# Mutating a nanobody against a Por secretion sorting-domain protein

A glutamate stands out at this site, set in a short loop near the target's N-terminus among residues that mostly belong to strands. The target was a Por secretion system C-terminal sorting domain-containing protein from Bacillota, possibly just one domain of it, and the binder was a nanobody (VHH). Every structure and binding effect described here was computed rather than measured.

Target sequence: MITAFSELNKEPAVEVTVNGMKMDITATPVAGTSIKTIEVLKDGASLKKVNYKSSYSYTANSAGVYTVKVTSSNKDVTTKEVTIE

Starting nanobody: QVQLQESGGGLVQAGGSLRLSCAASGTIFSIYNFGWYRQAPGKQREWVAGILDTGKTKYADFVKGRFTISRDNAKNTVFLQMNSLKPEDTAVYYCNRRSSGRGTYNDPWGKGTQVTVSS

The two are predicted to dock like this:
């Protein structure tokens, strides 16, 4: 299986590390692009959106399933679910 | 809990068309990306097409304009329109909340929907 096509390399890479209520988000853009936004959502509602940062730490105030949405300068989007317990 | 249900497969002659559906529940559909994948007997699962929450689409090279991925946020459904089908397109087709083959989600795969293209 070939898992890397040119189109597959356009989305930013996103890593999330959870320690307690804190999520540490690191976004790595594809070459020739930059990170436009990092957004944290719960239940479809935006809780925090930061611009022009490739990393961000968000501290949740409740347990649950959160969504991290990272948008790159070429408008590609990576979305990752994060569980806070 | 997210649940994805594939449907619309069947037996079709080469040159024919099928439209696959992927109904999603247990998630907020509009904020996620989706992709279609396929697995033929004895082969590894391979990416077919992806669609972002913005509507931007991506396709594997073997598609060559024959397939179109789309989404309907009001129906919580992703579609794959498959035209000019060939026997080599015979496979079980799956959807997943990944627009590409890079896996950052651990969603389980569904049962898929069988597409069989006869010569």
């Amino acid at each position: 299986m070939i898992t890397a096509f040119s189109e597959l390399n356009k989305e930013p890479a996103v890593e999330v590390t959870v320690n307690g209520m804190k999520m540490d988000i690191t976004a790595t853009p594809v070459a020739g692009t930059s990170i436009k936004t990092i957004e944290v959502l719960k239940d479809g509602a935006s809780l925090k959106k930061v611009n022009y940062k490739s990393s961000y730490s968000y501290t949740a105030n409740s347990a649950g399933v959160y969504t991290v949405k990272v948008t790159s300068s070429n408008k590609d989007v990576t979305t990752k679910e994060v569980t806070i317990e | 809990q997210v649940q994805l249900q594939e449907s619309g497969g069947g037996l079709v002659q080469a040159g024919g068309s099928l439209r696959l559906s992927c109904a999603a529940s247990g998630t907020i559909f509009s904020i996620y990306n989706f992709g279609w994948y396929r697995q033929a007997p004895g082969k590894q699962r391979e990416w077919v097409a992806g669609i972002l929450d913005t509507g931007k689409t991506k396709y594997a090279d073997f598609v060559k304009g024959r397939f179109t991925i789309s989404r309907d946020n009001a129906k919580n459904t992703v579609f794959l329109q498959m035209n000019s089908l060939k026997p080599e397109d015979t496979a079980v087709y799956y959807c997943n909340r990944r627009s590409s083959g890079r896996g950052t989600y651990n969603d389980p795969w569904g049962k898929g929907t069988q597409v069989t293209v006869s010569s």

Residues are numbered sequentially along each chain, not by an antibody scheme. All mutations were in the binder, mainly in its antigen-binding loops, CDR1 to CDR3.

## 1. p.Asp53Ser

With p.Asp53Ser in CDR2, computed binding went up. The starting design had no reliable pose, whereas this mutant settled with Ser53 just grazing target Lys69 and Val77. Such light contact explains little, but the smaller side chain may have fitted more easily. This became the best design so far.

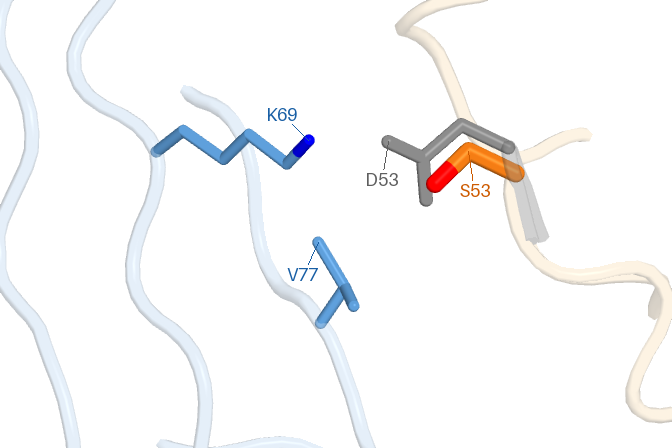
The p.Asp53Ser mutation beside target Lys69 and Val77, with the old side chain gray, the new one orange and target residues blue. These views use one predicted model apiece and draw its polar contacts as dashes; the text goes by what most predictions agree on, which may be fewer bonds.

## 2. p.Arg97Tyr

The CDR3 mutation p.Arg97Tyr caused a large predicted loss and was dropped. Arg97 had formed a salt bridge with target Glu81, and with tyrosine the model could no longer place the nanobody convincingly. A neutral ring cannot pair with a carboxylate as arginine does, which suggests that this interaction helped anchor the complex.

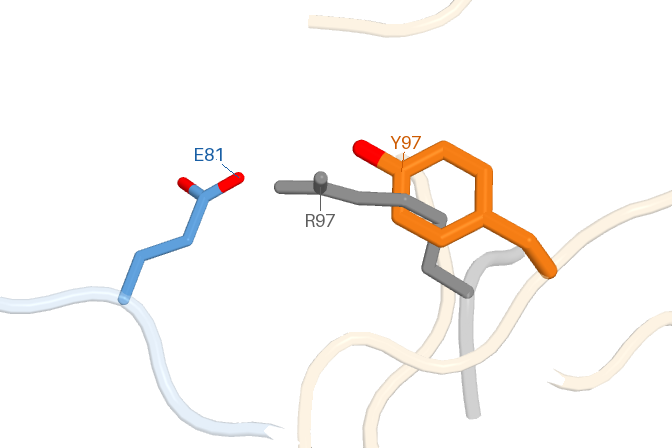
The p.Arg97Tyr mutation with target Glu81.

## 3. p.Tyr59Phe

Computed binding hardly moved with p.Tyr59Phe in CDR2, so tyrosine stayed. Neither ring made lasting contact with the target, leaving the hydroxyl no evident job at the interface. Elsewhere, binder Thr104 stopped packing against target Thr78, at no apparent cost.

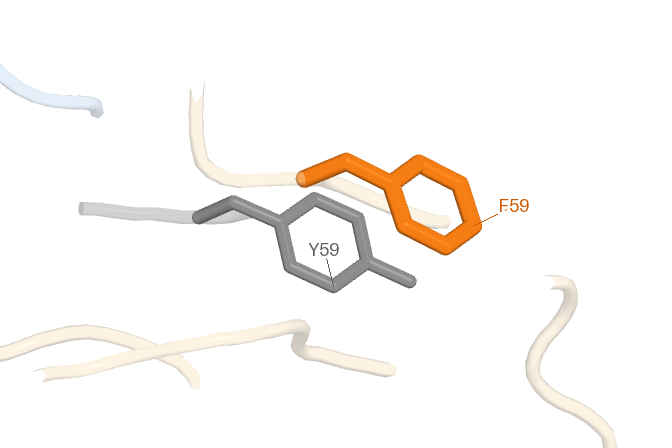
The p.Tyr59Phe mutation, with no target residue close enough to draw.

## 4. p.Lys56Glu

After p.Lys56Glu in CDR2, computed binding fell sharply. Lys56 had made a salt bridge with target Asp76 and a hydrogen bond to the backbone of target Asn74. The mutant lacked a dependable pose, probably because glutamate would repel the aspartate and could not donate that hydrogen bond. Lysine was retained.

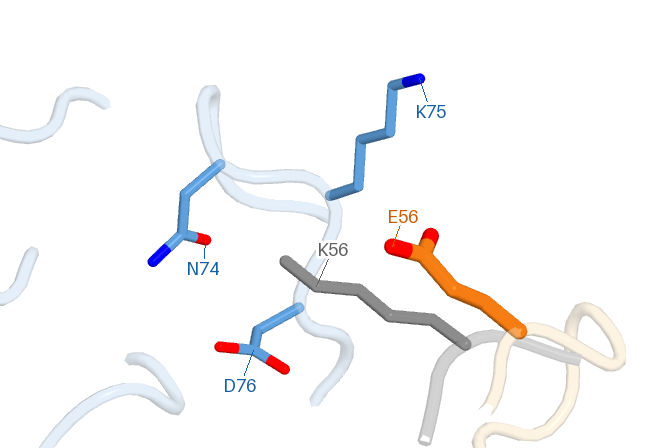
The p.Lys56Glu mutation with target Asn74, Lys75 and Asp76.

## 5. p.Leu52Arg

Introducing p.Leu52Arg in CDR2 brought a large predicted loss. Leu52 had rested against target Glu11, the loop glutamate, and Asp76. Arginine might seem a natural partner for these acids, yet no credible complex emerged and the mutant was discarded. The position may have needed an uncharged packing surface more than a long, charged side chain.

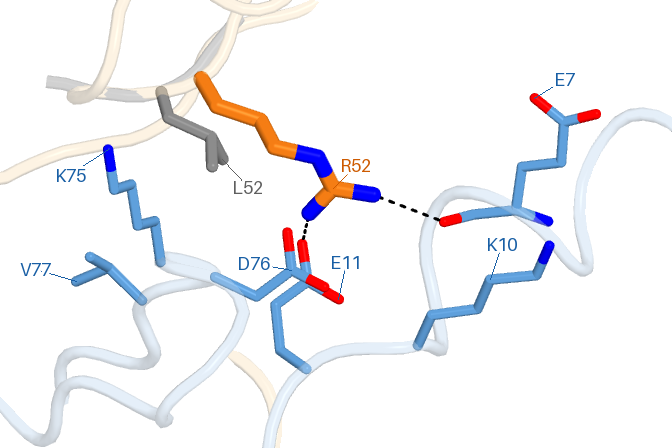
The p.Leu52Arg mutation among target residues including Glu11, Asp76 and Val77.

## 6. p.Ser30Ile

The CDR1 mutation p.Ser30Ile left computed binding essentially unchanged and was not kept. Neither residue touched the target consistently, so the added hydrophobic surface apparently found no partner. Binder Thr104 lost its packing on target Thr78 and its hydrogen bond to the Thr79 backbone, suggesting that these were dispensable.

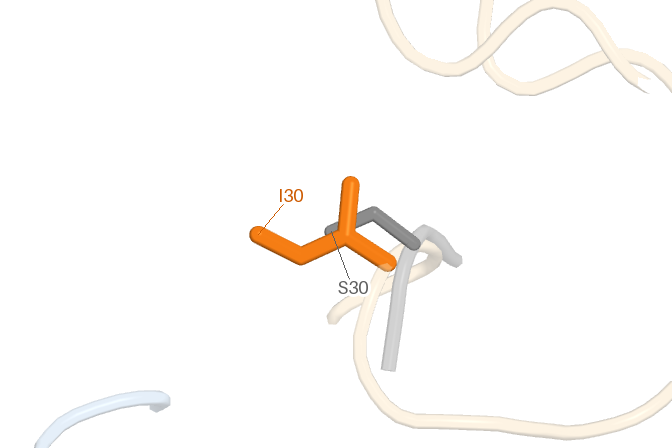
The p.Ser30Ile mutation, with no target residue within drawing range.

## 7. p.Ser99Thr

A predicted gain followed p.Ser99Thr in CDR3, making this the best design so far. Ser99 had hydrogen-bonded to target Glu11, while Thr99 only brushed target Thr78 and Thr79 in a shifted pose.

Binder Thr54 gained a hydrogen bond to the backbone of target Lys75 and packed on Val77. Binder Tyr105 came to lie against target Glu81, while binder Thr104 let go of target Thr78 and Thr79. The benefit probably came from this reseating along the target's C-terminal strand more than from threonine's own contacts.

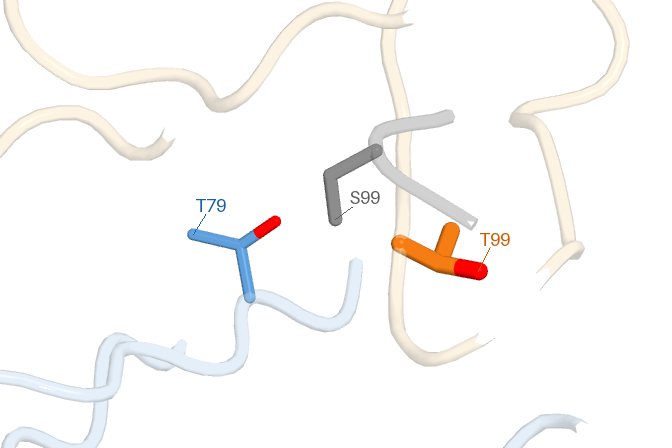
The p.Ser99Thr mutation near target Thr79, with the old binder laid onto the new pose.

## 8. p.Thr54Gln

With p.Thr54Gln in CDR2, there was no appreciable predicted change. Glutamine preserved the hydrogen bond to the target's Lys75 backbone but gave up threonine's packing on Lys75 and Val77. As the pose shifted, binder Trp47 and Arg98 reached target Asn9, binder Leu52 packed on target Glu11, and binder Tyr105 lost its packing on target Thr79. These exchanges seem to have balanced out, and threonine stayed.

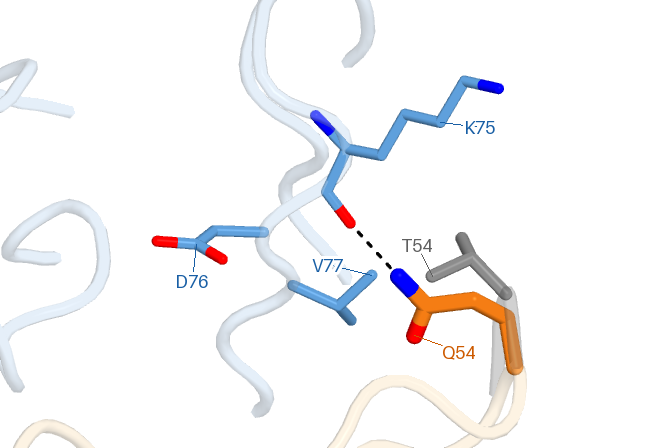
The p.Thr54Gln mutation with target Lys75, Asp76 and Val77.

## 9. p.Arg97Lys

Computed binding went down with p.Arg97Lys in CDR3, so arginine remained. Lysine still formed the salt bridge with target Glu81, but binder Tyr105 lost its packing on target Thr79 and its hydrogen bonds to that residue's side chain and backbone. Charge alone was apparently not enough. Arginine's longer reach and flat guanidinium group may also have helped position CDR3.

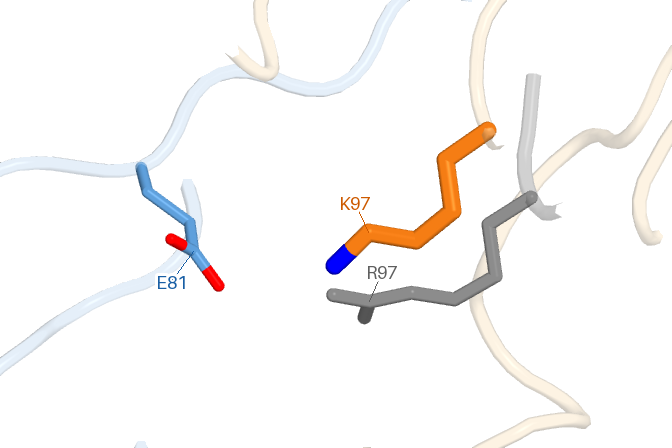
The p.Arg97Lys mutation with target Glu81.

## 10. p.Asn33Met

The predicted loss from p.Asn33Met in CDR1 was large. Asn33 had hydrogen-bonded to the backbone of target Val77, and the methionine mutant found no settled pose. A short amide suits the exposed backbone of a strand, whereas methionine is longer and has no donor group to offer. The mutation was left behind.

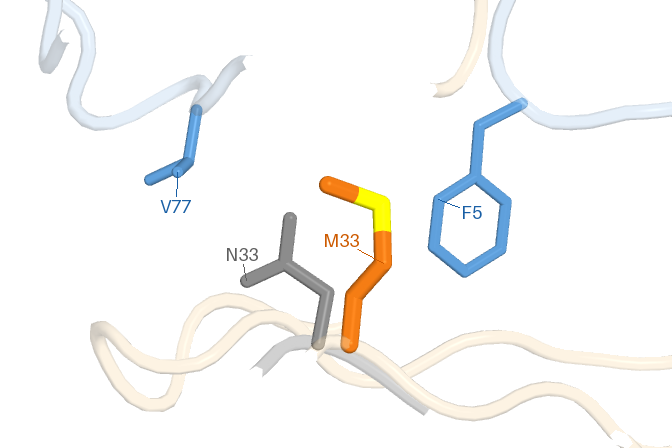
The p.Asn33Met mutation with target Phe5 and Val77.

## 11. p.Ile31Gln, p.Lys56His and p.Lys58Arg

Together, p.Ile31Gln in CDR1 and p.Lys56His and p.Lys58Arg in CDR2 sent computed binding steeply down, and none was kept. Ile31 had packed on target Leu41. Lys56 had engaged target Asn74, Lys75 and Asp76, while Lys58 had formed salt bridges with target Glu11 and Asp76.

No trustworthy pose remained. Glutamine put a polar group at a hydrophobic contact, histidine is shorter than lysine and mostly neutral, and arginine is bulkier. Any of these could have contributed, and this mutant could not separate them.

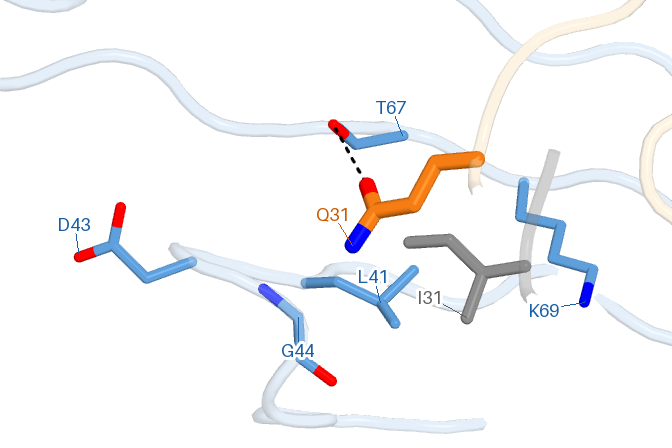
The p.Ile31Gln mutation among target residues including Leu41, Thr67 and Lys69.

## 12. p.Ser100Gly

Making p.Ser100Gly in CDR3 produced a large predicted gain. Ser100 had hydrogen-bonded to the backbone of target Leu8, whereas glycine merely skimmed target Glu11, Val77 and Thr78. However, binder Thr99 now made a backbone-to-backbone hydrogen bond with target Thr79, and binder Tyr32 packed on target Glu81.

Glycine's small size and flexibility plausibly let the loop settle against the strand, outweighing the lost hydrogen bond. This became the best design so far.

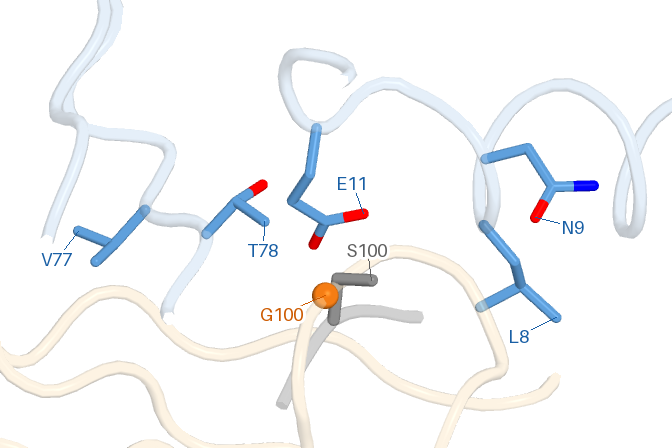
The p.Ser100Gly mutation among target residues including Leu8, Glu11, Val77 and Thr78.

## 13. p.Ile28Thr

Computed binding held steady with p.Ile28Thr in CDR1. Isoleucine had lain against target Asp43 and Gly44, and the smaller threonine reached only Gly44. The contact with Asp43 seemed to contribute little, and the best design so far kept its isoleucine.

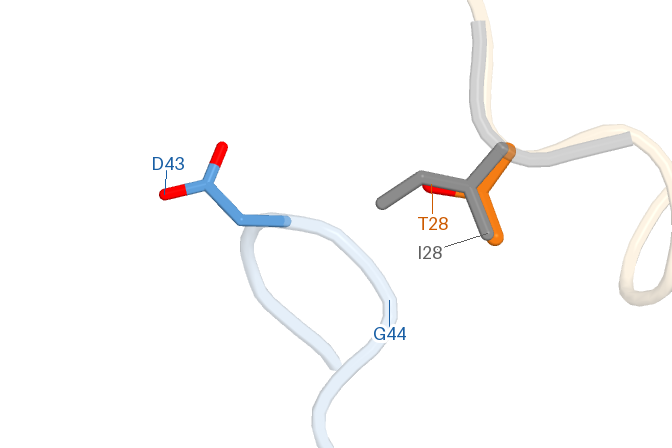
The p.Ile28Thr mutation with target Asp43 and Gly44.

## 14. p.Gly101Asn

The CDR3 mutation p.Gly101Asn lowered computed binding greatly and was set aside. The backbone of Gly101 had hydrogen-bonded to target Glu11. In a shifted pose, asparagine instead packed on target Ala13 and Val14 and hydrogen-bonded to the Val14 backbone.

Binder Gly100 replaced Thr99 as the backbone partner of target Thr79, and binder Tyr105 lost its hydrogen bonds to that threonine. Adding a side chain appears to have pushed the loop out of register, which the new contacts could not offset.

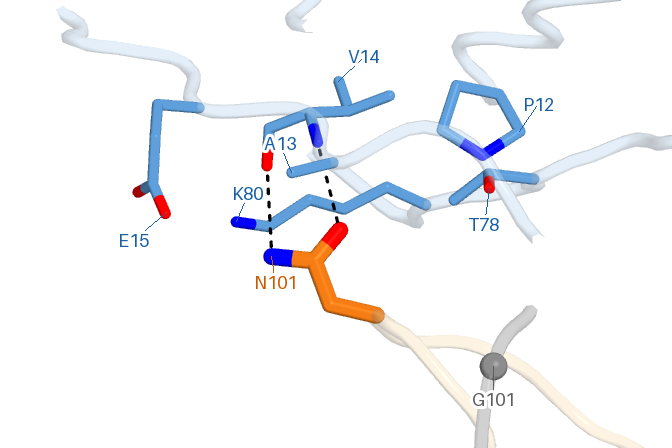
The p.Gly101Asn mutation near target Ala13, Val14 and Thr78, with the old binder laid onto the new pose.

## 15. p.Ser53Asn

A large predicted loss came with p.Ser53Asn in CDR2, so serine stayed. By then Ser53 was hydrogen-bonding to target Lys69, and with asparagine the pose became uncertain. Neutral asparagine thus behaved like the similarly sized aspartate of the starting design, which points to size or shape, more than charge, as the constraint.

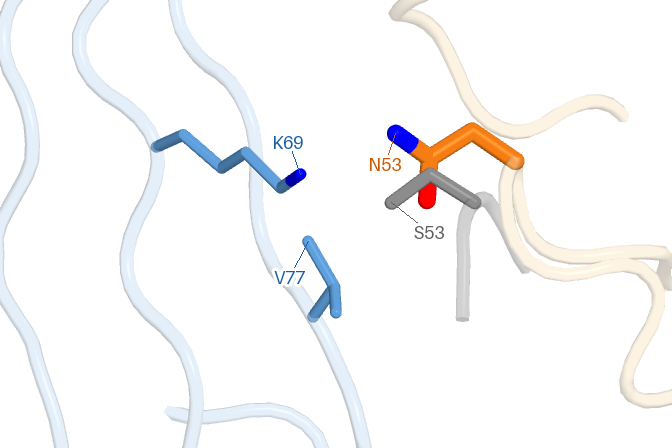
The p.Ser53Asn mutation with target Lys69 and Val77.

## 16. p.Ile28Thr, p.Leu52Tyr and p.Arg98Gly

Combining p.Ile28Thr in CDR1, p.Leu52Tyr in CDR2 and p.Arg98Gly in CDR3 raised computed binding, and all were carried into the best design so far. Leu52 had been packing only on target Asp76, while Tyr52 covered Glu11, Asp76 and Val77 and hydrogen-bonded to Glu11. Thr28 again kept target Gly44 and lost Asp43. Gly98, like the arginine before it, scarcely met target Thr79.

Elsewhere, binder Ile31 packed on target Leu41 and binder Thr54 on target Lys75. Binder Tyr32 lost its packing on target Glu81, and binder Lys58 its salt bridge with target Glu11.

Tyrosine, with a ring for packing and a hydroxyl for the acid, is a tempting explanation. However, only p.Ile28Thr had been tested alone, with little effect, so the predicted gain cannot be assigned to one mutation.

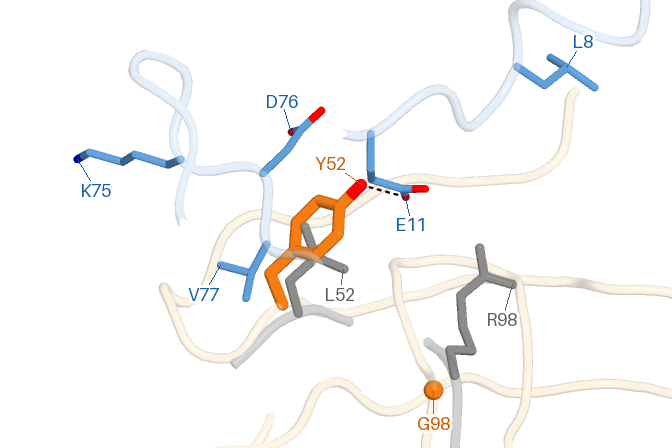
The p.Leu52Tyr and p.Arg98Gly mutations among target residues including Glu11, Asp76 and Val77.

## 17. p.Tyr52Trp

With p.Tyr52Trp in CDR2, computed binding dropped a long way, and tyrosine was retained. Tryptophan kept tyrosine's contacts, added packing on target Asn9 and hydrogen-bonded to the target's Val77 backbone. The pose moved, bringing binder Trp47, Ser53 and Lys56 into new interactions with target Phe5, Lys69 and Asp76, respectively.

CDR3, however, lost hydrogen bonds from Thr99 to target Thr79, from Gly101 to target Glu11 and from Tyr105 to the target's Lys80 backbone. The larger ring seems to have improved its own contacts while displacing more valuable ones.

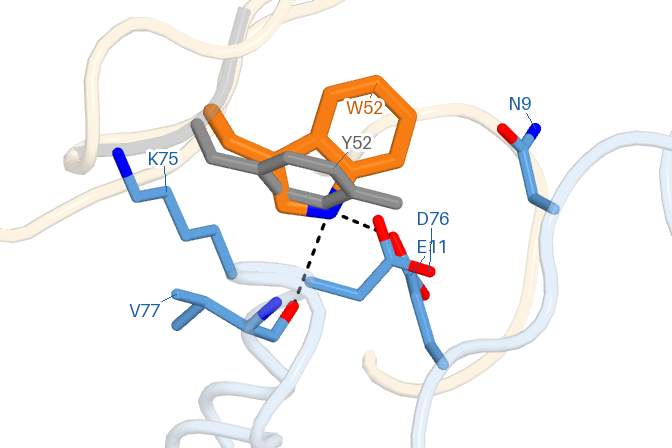
The p.Tyr52Trp mutation among target residues including Asn9, Glu11, Asp76 and Val77.

## The best design and what the target favors

Mutant 16 was the best overall, with a confidently modelled interface and a large predicted gain over the start. It carried p.Ile28Thr, p.Leu52Tyr, p.Asp53Ser, p.Arg98Gly, p.Ser99Thr and p.Ser100Gly.

Final nanobody: QVQLQESGGGLVQAGGSLRLSCAASGTTFSIYNFGWYRQAPGKQREWVAGIYSTGKTKYADFVKGRFTISRDNAKNTVFLQMNSLKPEDTAVYYCNRGTGGRGTYNDPWGKGTQVTVSS

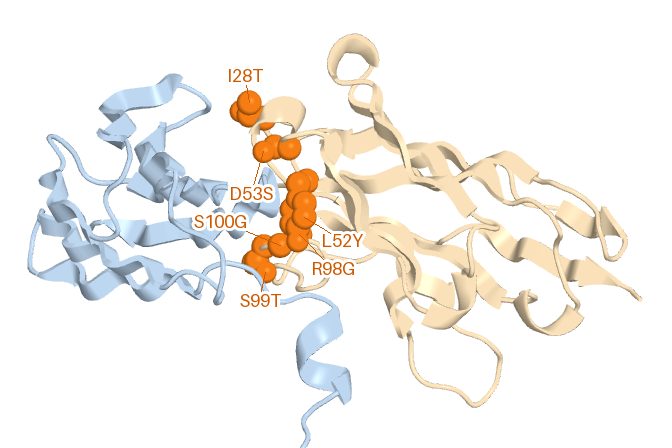
The whole final complex, with the target pale blue, the binder pale orange and the side chains that differ from the start as orange spheres.

The predictions favored a binder that followed the target strand from Lys75 to Glu81 and satisfied its backbone. Binder Thr54, Asn33, Thr99 and Tyr105 all hydrogen-bonded to that backbone. In CDR3, threonine at 99 and glycines at 100 and 101 were preferred, with the Gly101 backbone reaching target Glu11.

Positive charge was favored at specific places: binder Arg97 opposite target Glu81, and binder Lys56, accompanied by Lys58, opposite target Asp76. Binder position 52 did best with an uncharged packing residue, tyrosine in the best design, and position 53 with a small serine. Alongside these, binder Ile31 packed on target Leu41 and Thr67, and binder Tyr32 hydrogen-bonded to target Thr67 and Glu81. Binder positions 28, 30, 54 and 59 tolerated the substitutions tried.

The predictions argued against reversing the binder's charge at 56, replacing Arg97 even with lysine, and putting methionine at 33, arginine or tryptophan at 52, aspartate or asparagine at 53, or asparagine at 101. Above all, they disfavored extra local contacts that pulled CDR3 out of its pairing with the target strand.